The target was a c-type cytochrome from Deinococcus, or possibly one domain of it.

Target sequence: MAGKFTYAASCAGCHGQEGQGGVGPALTDADGPKSWTLDQFTATLREGRTPERELSLAMPRFSKEQLTDSDVTNIYRHIKTLN

Starting nanobody, numbered sequentially along the chain: EVQLAESGGGLVEPGGSLRLSCAASGRILSIFSMGWGRQAPGKQRELVATILSDGSIYYVDSVKGRFTISRDNAKNTVYLQMNSLKPEDTAVYYCNANFQDRDGRFIYSWGQGTQVTVSS

Backbone model:
Amino acid sequence: MAGKFTYAASCAGCHGQEGQGGVGPALTDADGPKSWTLDQFTATLREGRTPERELSLAMPRFSKEQLTDSDVTNIYRHIKTLN
Amino acid sequence: EVQLAESGGGLVEPGGSLRLSCAASGRILSIFSMGWGRQAPGKQRELVATILSDGSIYYVDSVKGRFTISRDNAKNTVYLQMNSLKPEDTAVYYCNANFQDRDGRFIYSWGQGTQVTVSS
């Protein structure tokens, strides 16, 4: 529940309210973010490094002041619920 | 560079009302969300209200029915009408926005904050 609100505020504009994609890629693919550990997800948001590649600078890198570690954990858990 | 400017905070008695404003200015291509968070002393910042570009609105449960978010797209401005204020609403209120700048970068940013104090 907290993760849905945080996702909406910080992610949904690019990735869609249900993670279906839009300006940014879909988040619902089985080999995408749903397959990552929390540490891998956190590195993606903080540093732009996915397990497979470095993200373009168009995807934001979120500082802890912008999204706290708790915010990131809540978004991660929310993304795991998306289909 | 993009700036978020909050205004409208102040001291108010319980049951009173305040209206906050936040204007986004600078090199903005498009805005995906604007909203408000708050941080009380000794507590973590929490999201309060957010409005998305498609008109979808989110509120934290503790403010539902008392606070109303709205926007003026022509001015890149978001408002928070706060009614029936309680002492537990006392906090620094921060504007935030998710937007694309004119360099094509997607940014999630917070303003500097405006103090709201509700005391008897």

All structures and binding effects described here were predicted by computer, and none was measured in the laboratory.

The first step combined Leu52Phe in the binder's CDR2 with Phe106Tyr in CDR3, and was predicted to be strongly deleterious. Leu52 had rested against target Ala8 and Gln17, and Phe106 against target Cys14, Val23, Ala58 and Pro60. The variant could not be placed reliably on the target. Either the larger ring at 52 or the added hydroxyl at 106 may have been responsible, and the starting design remained the current lead.

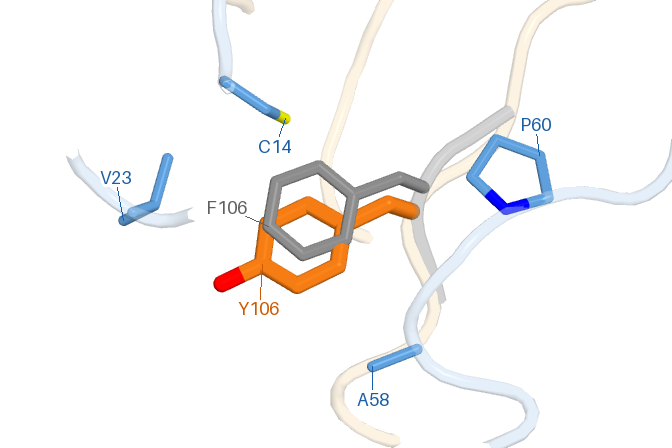
Phe106Tyr beside target Cys14, Val23, Ala58 and Pro60, with the old side chain gray, the new one orange and target residues blue. Here and below, any dashes link polar atoms that lie close in one sampled model; the text follows the consensus of the predictions, so the two can differ.

Asn98Ser and Gly104Ala, both in CDR3, were together predicted to be neutral. Asn98 had only grazed target Ala9, Ser10, Cys11 and Gly13, whereas the shorter serine hydrogen-bonded to the Ala9 backbone. Position 104 made no lasting contact in either form, and binder Phe106 lost touch with target Val23. The new hydrogen bond came with no net gain, and the pair was not kept.

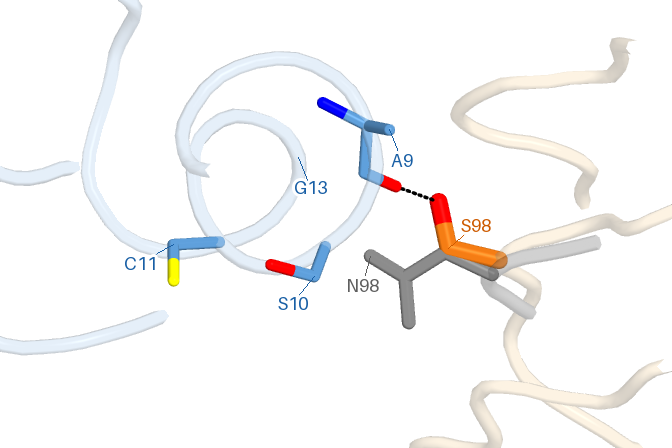
Asn98Ser with target Ala9, Ser10, Cys11 and Gly13.

With Phe32Gly in CDR1, the modelled interaction got weaker. The phenyl ring had lain against target Gly13, and glycine made no persistent contact, although binder Asn98 gained a hydrogen bond to the backbone of target Ser10. A target glycine leaves its backbone exposed, and covering that surface probably required a side chain from the binder. Phe32 stayed.

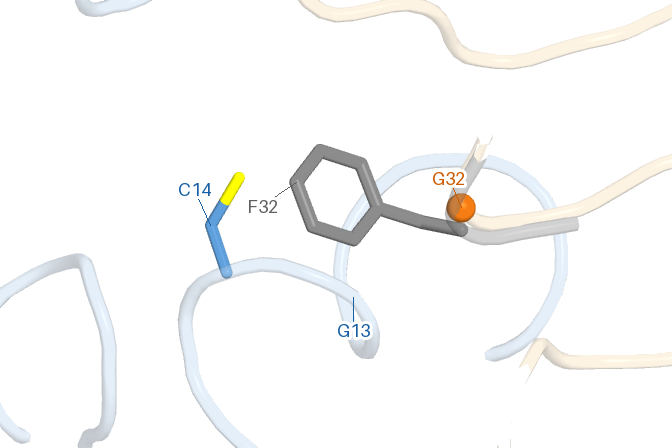
Phe32Gly with target Gly13 and Cys14.

The next step paired Ser56His in CDR2 with Tyr108His in CDR3, and the predicted effect was severely deleterious. Ser56 had hydrogen-bonded to target Gln17. Tyr108 had packed against target Ala9, Ser10, Phe62, Gln66 and Leu67, while its backbone hydrogen-bonded to Gln66. No dependable pose emerged for the variant. Histidine is bulkier than serine, and smaller and more polar than tyrosine, so either site could have suffered.

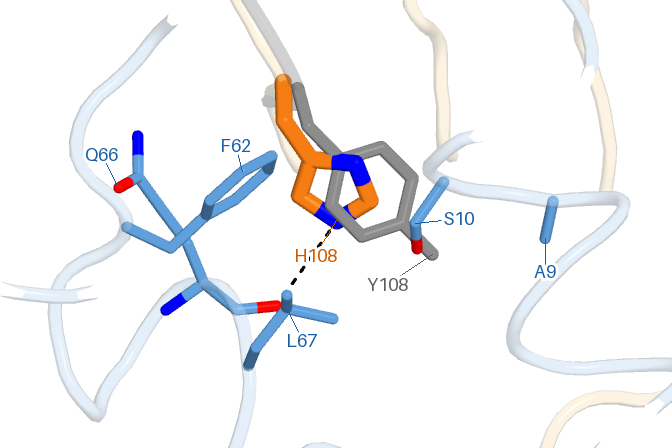
Tyr108His with target Ala9, Ser10, Phe62, Gln66 and Leu67.

Tyr108Leu, made alone, weakened the modelled interaction. Leucine preserved the backbone hydrogen bond and the packing against target Phe62, Gln66 and Leu67, but no longer reached Ala9 and Ser10. Hydrophobicity alone therefore seemed insufficient. The long aromatic side chain had bridged a target helix and a neighbouring loop, and leucine served only the loop, so tyrosine was retained.

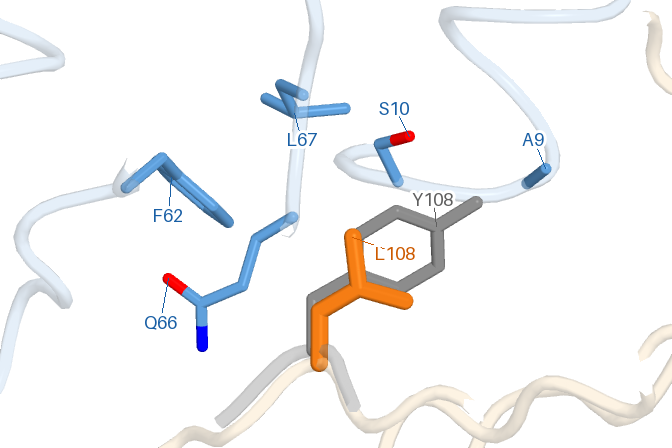
Tyr108Leu with target Ala9, Ser10, Phe62, Gln66 and Leu67.

Leu52Arg was predicted to be highly deleterious. The leucine's packing against target Ala8 and Gln17 gave way to a complex with no well-defined arrangement. A long, charged side chain was plausibly hard to accommodate where a compact nonpolar one had sat, though there were no new contacts from which to confirm this.

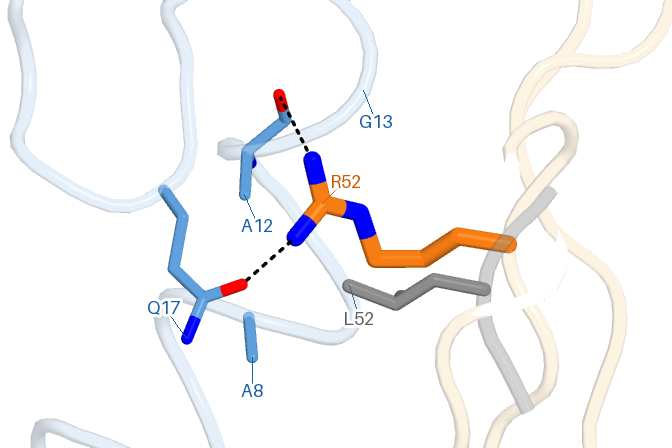
Leu52Arg with target Ala8, Ala12, Gly13 and Gln17.

When Asn98Arg and Arg105Glu were introduced together in CDR3, the modelled interaction became much weaker. Asn98 had lain at the fringe of target residues Ala9 to Gly13, and Arg105 had made no stable contact. The variant had no reliable pose. Arginine may have been too large for the space at 98, but the charge reversal at 105 could not be excluded as a cause.

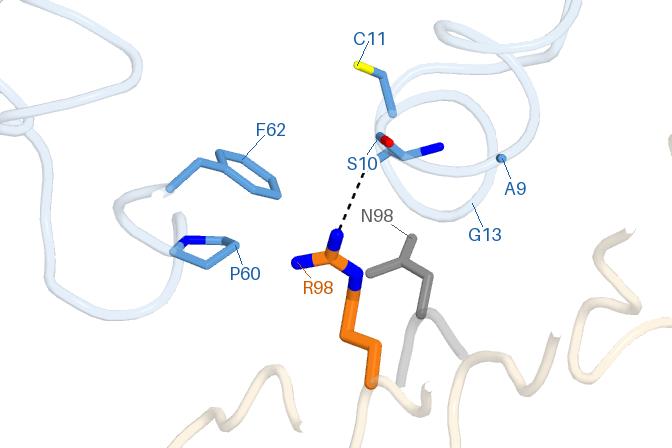
Asn98Arg with target Ala9, Ser10, Cys11, Gly13, Pro60 and Phe62.

The CDR2 replacements Thr50Tyr and Tyr58Met were predicted to be deleterious as a pair. Tyrosine at 50 touched target Phe5 and Ala9, just as threonine had. Methionine at 58 kept the packing on target Lys4 and Phe5, but lost the contact with Ala8 and the hydrogen bond to Gln17. Binder Asn98 gained a hydrogen bond to the target's Ser10 backbone. The visible losses pointed toward position 58, although this step did not isolate it.

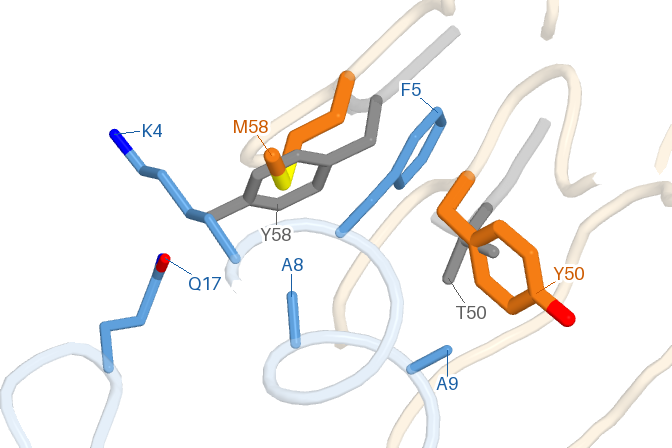
Thr50Tyr and Tyr58Met with target Lys4, Phe5, Ala8, Ala9 and Gln17.

Combining Asp54Glu in CDR2 with Tyr108Leu also gave a weaker modelled interaction. Asp54 had hydrogen-bonded to target Gln17, and glutamate carried the same charge on a longer arm. The variant's position on the target was uncertain, so the fate of that bond was unknown. Because Tyr108Leu had been unfavorable by itself, little could be concluded about the glutamate.

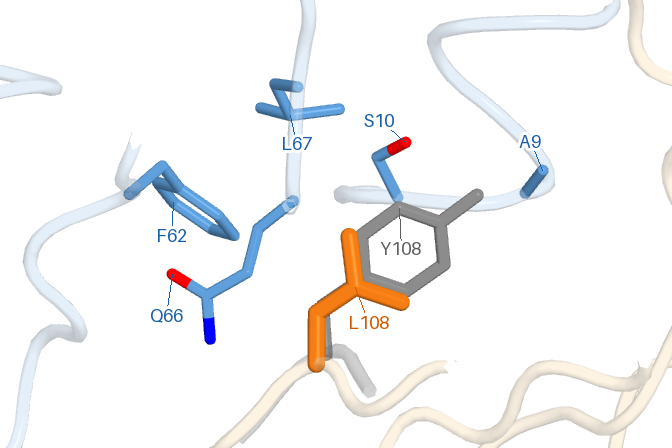
Tyr108Leu with target Ala9, Ser10, Phe62, Gln66 and Leu67.

A strongly deleterious effect was predicted for Phe106Trp together with Tyr108Ile. Both original CDR3 rings had packed broadly on the target, one around Val23 and Pro60 and the other around Ser10 and Phe62, and no trustworthy pose was found without them. Tryptophan added bulk, while isoleucine shortened the reach and branched close to the backbone. Their effects could not be separated.

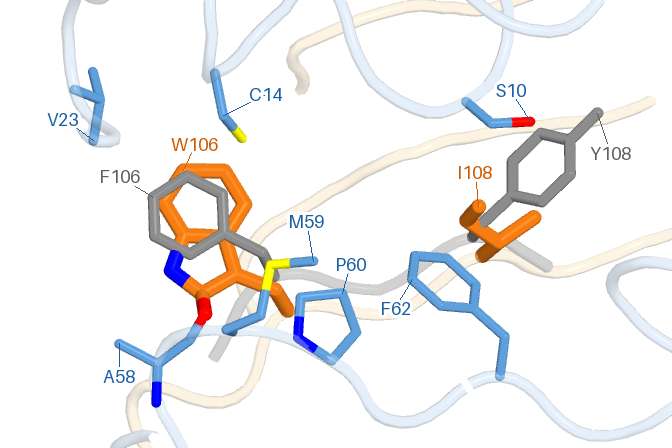
Phe106Trp and Tyr108Ile with target Ser10, Cys14, Val23, Ala58, Met59, Pro60 and Phe62.

Phe106Ala was predicted to be neutral. Alanine gave up the ring's packing against target Cys14, Val23 and Ala58, but still touched Pro60, and its backbone formed a hydrogen bond with the backbone of Ala58. That bond may have offset the lost packing, or the ring may have contributed less than its contacts suggested. With nothing gained, the current lead kept Phe106.

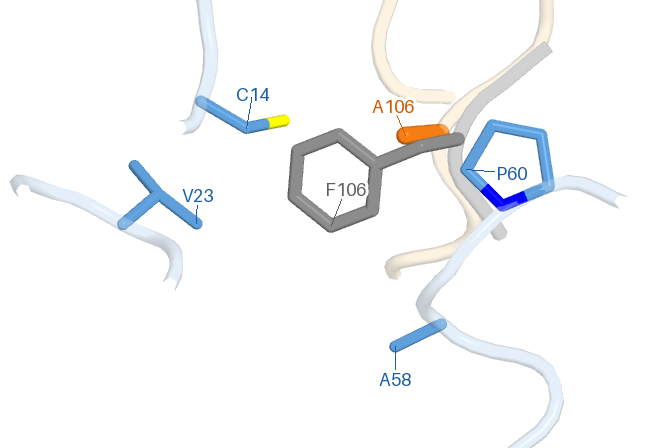
Phe106Ala with target Cys14, Val23, Ala58 and Pro60.

The step that joined Asn98Leu and Ile107Thr in CDR3 was predicted to be beneficial. Leucine packed against target Ser10, where asparagine had made only glancing contact, and threonine brushed target Gln66, where isoleucine had made no consistent contact. A nonpolar residue of similar size may have fitted better at 98, or a polar one may have suited the apparently exposed position 107. Neither was tested alone, and both were carried into the new current lead.

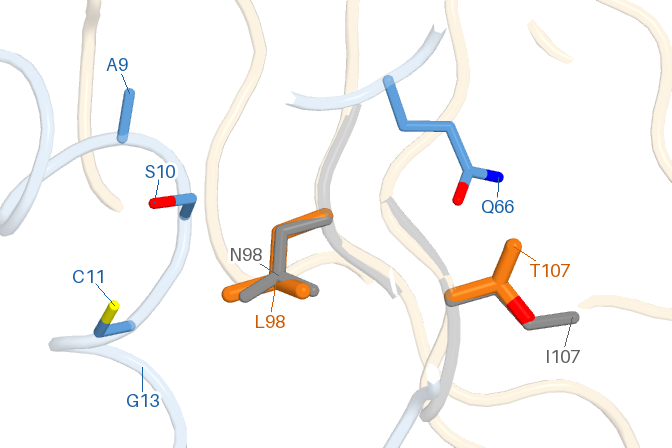
Asn98Leu and Ile107Thr with target Ala9, Ser10, Cys11, Gly13 and Gln66.

On this background, Tyr108Thr made the modelled interaction far weaker. The tyrosine had spanned the surface from target Ala9 and Ser10 to Phe62 and Leu67, and with threonine the binder had no settled placement. As with leucine, the likely problem was lost reach, here more severe because threonine is smaller and offers little nonpolar surface.

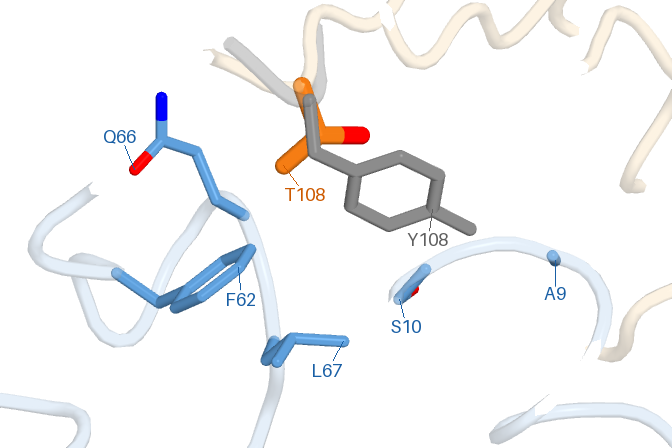
Tyr108Thr with target Ala9, Ser10, Phe62, Gln66 and Leu67.

Tyr58Glu was predicted to be deleterious. Tyrosine had packed against target Lys4, Phe5 and Ala8 and hydrogen-bonded to Gln17, but glutamate retained only the Phe5 contact. Although its charge was opposite to that of Lys4, no salt bridge appeared. The site seemed to reward a broad ring with a polar tip more than a complementary charge.

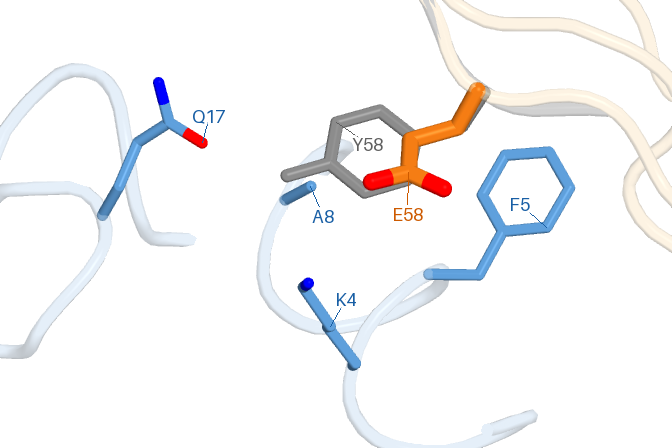
Tyr58Glu with target Lys4, Phe5, Ala8 and Gln17.

The modelled interaction weakened sharply with Thr50Trp and Leu52Val in CDR2. In the current lead, Thr50 packed against target Phe5 and Ala9, and Leu52 against Gln17. The variant could not be positioned with any certainty. Tryptophan may have crowded the target helix, or the shorter valine may have left Gln17 less well covered. Both replacements were discarded.

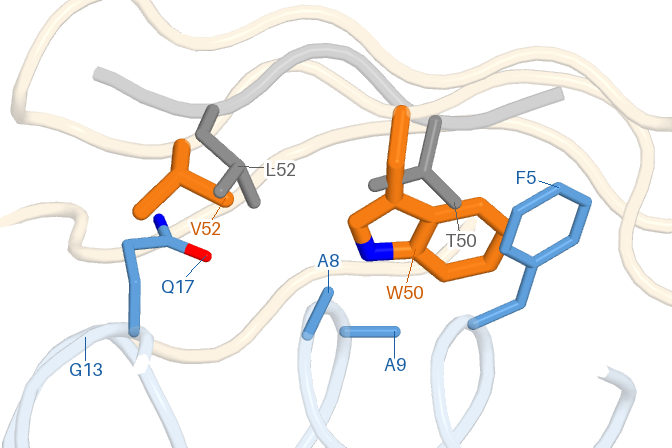
Thr50Trp and Leu52Val with target Phe5, Ala8, Ala9, Gly13 and Gln17.

With Phe32Leu, the modelled interaction got stronger. Leucine maintained the contact with target Gly13 and added one with Cys14, although binder Leu98 no longer packed against target Ser10. Taken with the glycine result, this suggested that position 32 needed nonpolar bulk, and that a branched side chain fitted this part of the helix better than a flat ring. Leu32 joined Leu98 and Thr107 in the current lead.

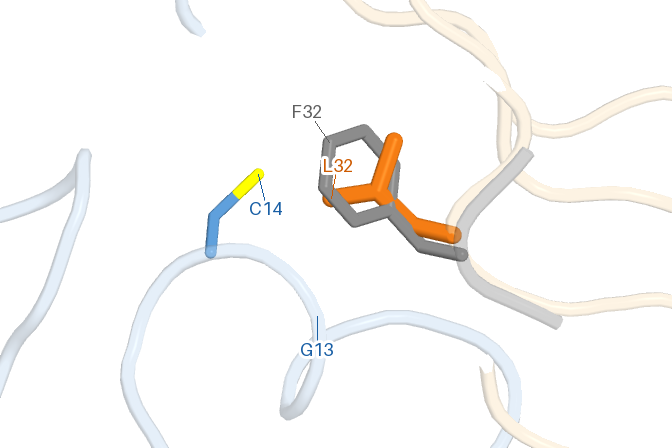
Phe32Leu with target Gly13 and Cys14.

The prediction for Tyr58Arg was deleterious. Arginine reproduced the tyrosine's packing on target Lys4, Phe5 and Ala8 and its hydrogen bond to Gln17, but placed a positive charge near that of Lys4. Nearby, binder Leu47 gained contact with target Ala9 and Leu52 with Ala8, while Thr50 lost Phe5. Charge repulsion may have outweighed the preserved contacts, and Tyr58 stayed.

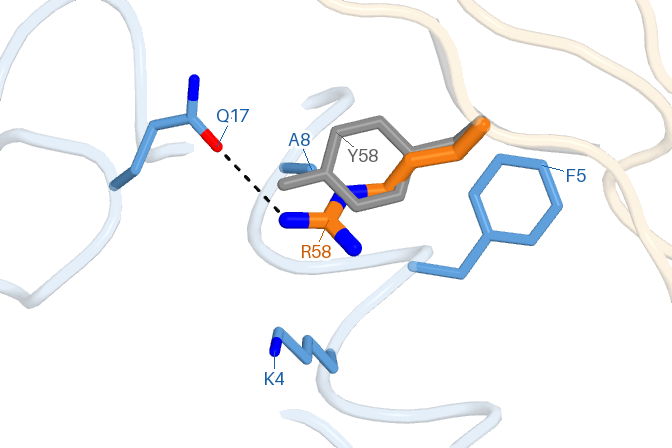
Tyr58Arg with target Lys4, Phe5, Ala8 and Gln17.

Leu52Asp was predicted to be strongly deleterious. Aspartate formed a hydrogen bond to target Gln17 in place of the leucine's packing, but binder Asp54 and Ser56 both lost their own hydrogen bonds to that residue. The new carboxylate, close to that of Asp54, probably disrupted the existing network. As with arginine, a charged residue was a poor substitute for Leu52, and the current lead was unchanged.

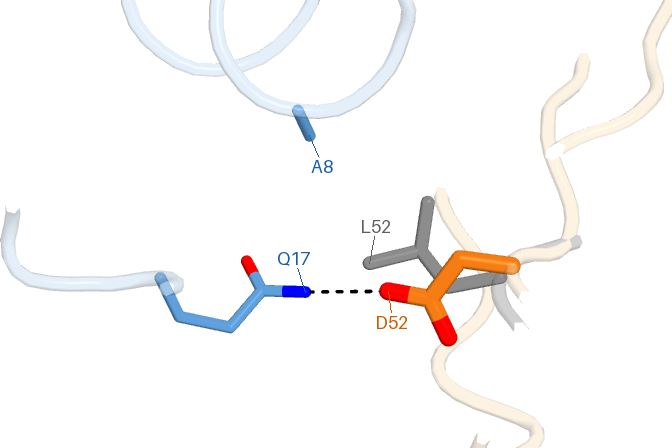
Leu52Asp with target Ala8 and Gln17.

The best design overall carried Phe32Leu, Asn98Leu and Ile107Thr. Its interface was modelled with confidence, and its predicted interaction was much stronger than that of the starting nanobody.

Final sequence: EVQLAESGGGLVEPGGSLRLSCAASGRILSILSMGWGRQAPGKQRELVATILSDGSIYYVDSVKGRFTISRDNAKNTVYLQMNSLKPEDTAVYYCNALFQDRDGRFTYSWGQGTQVTVSS

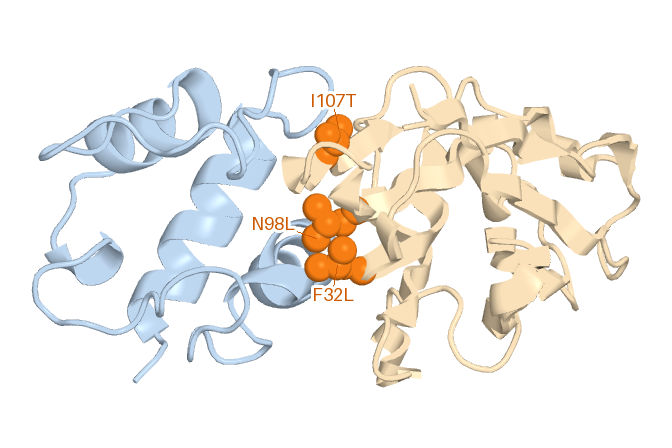
The final complex, with the target pale blue, the binder pale orange and the side chains that differ from the start shown as orange spheres.

The predictions favored a binder that covered the target's helical surface from Lys4 to Cys14 and held the loops beside it. Tyrosine was preferred at binder position 108, bridging target Ala9 and Ser10 to Phe62, Gln66 and Leu67, and at 58, packing on Lys4, Phe5 and Ala8 while bonding to Gln17. Target Gln17 was best met by polar Asp54 and Ser56 alongside nonpolar Leu52. Leucine suited position 32, over target Gly13 and Cys14, and Leu98 with Thr107 was favored as a pair. Position 106, against target Pro60, accepted phenylalanine or alanine.

Other contacts supported the final model but were never tested by replacement. Binder Ser33, Arg45 and Trp110 hydrogen-bonded to the backbones of target Ala9, Glu65 and Gln66, respectively, and Leu47 packed against Phe5 and Thr6.

The predictions disfavored smaller side chains at 108, a charge of either sign at 52 or 58, and removal of the side chain at 32. Larger residues at 50, 52, 56, 98 and 106 also appeared in variants with weaker modelled binding, though mostly alongside another replacement. Above all, they disfavored gaining a new hydrogen bond at the expense of those already arranged around target Gln17.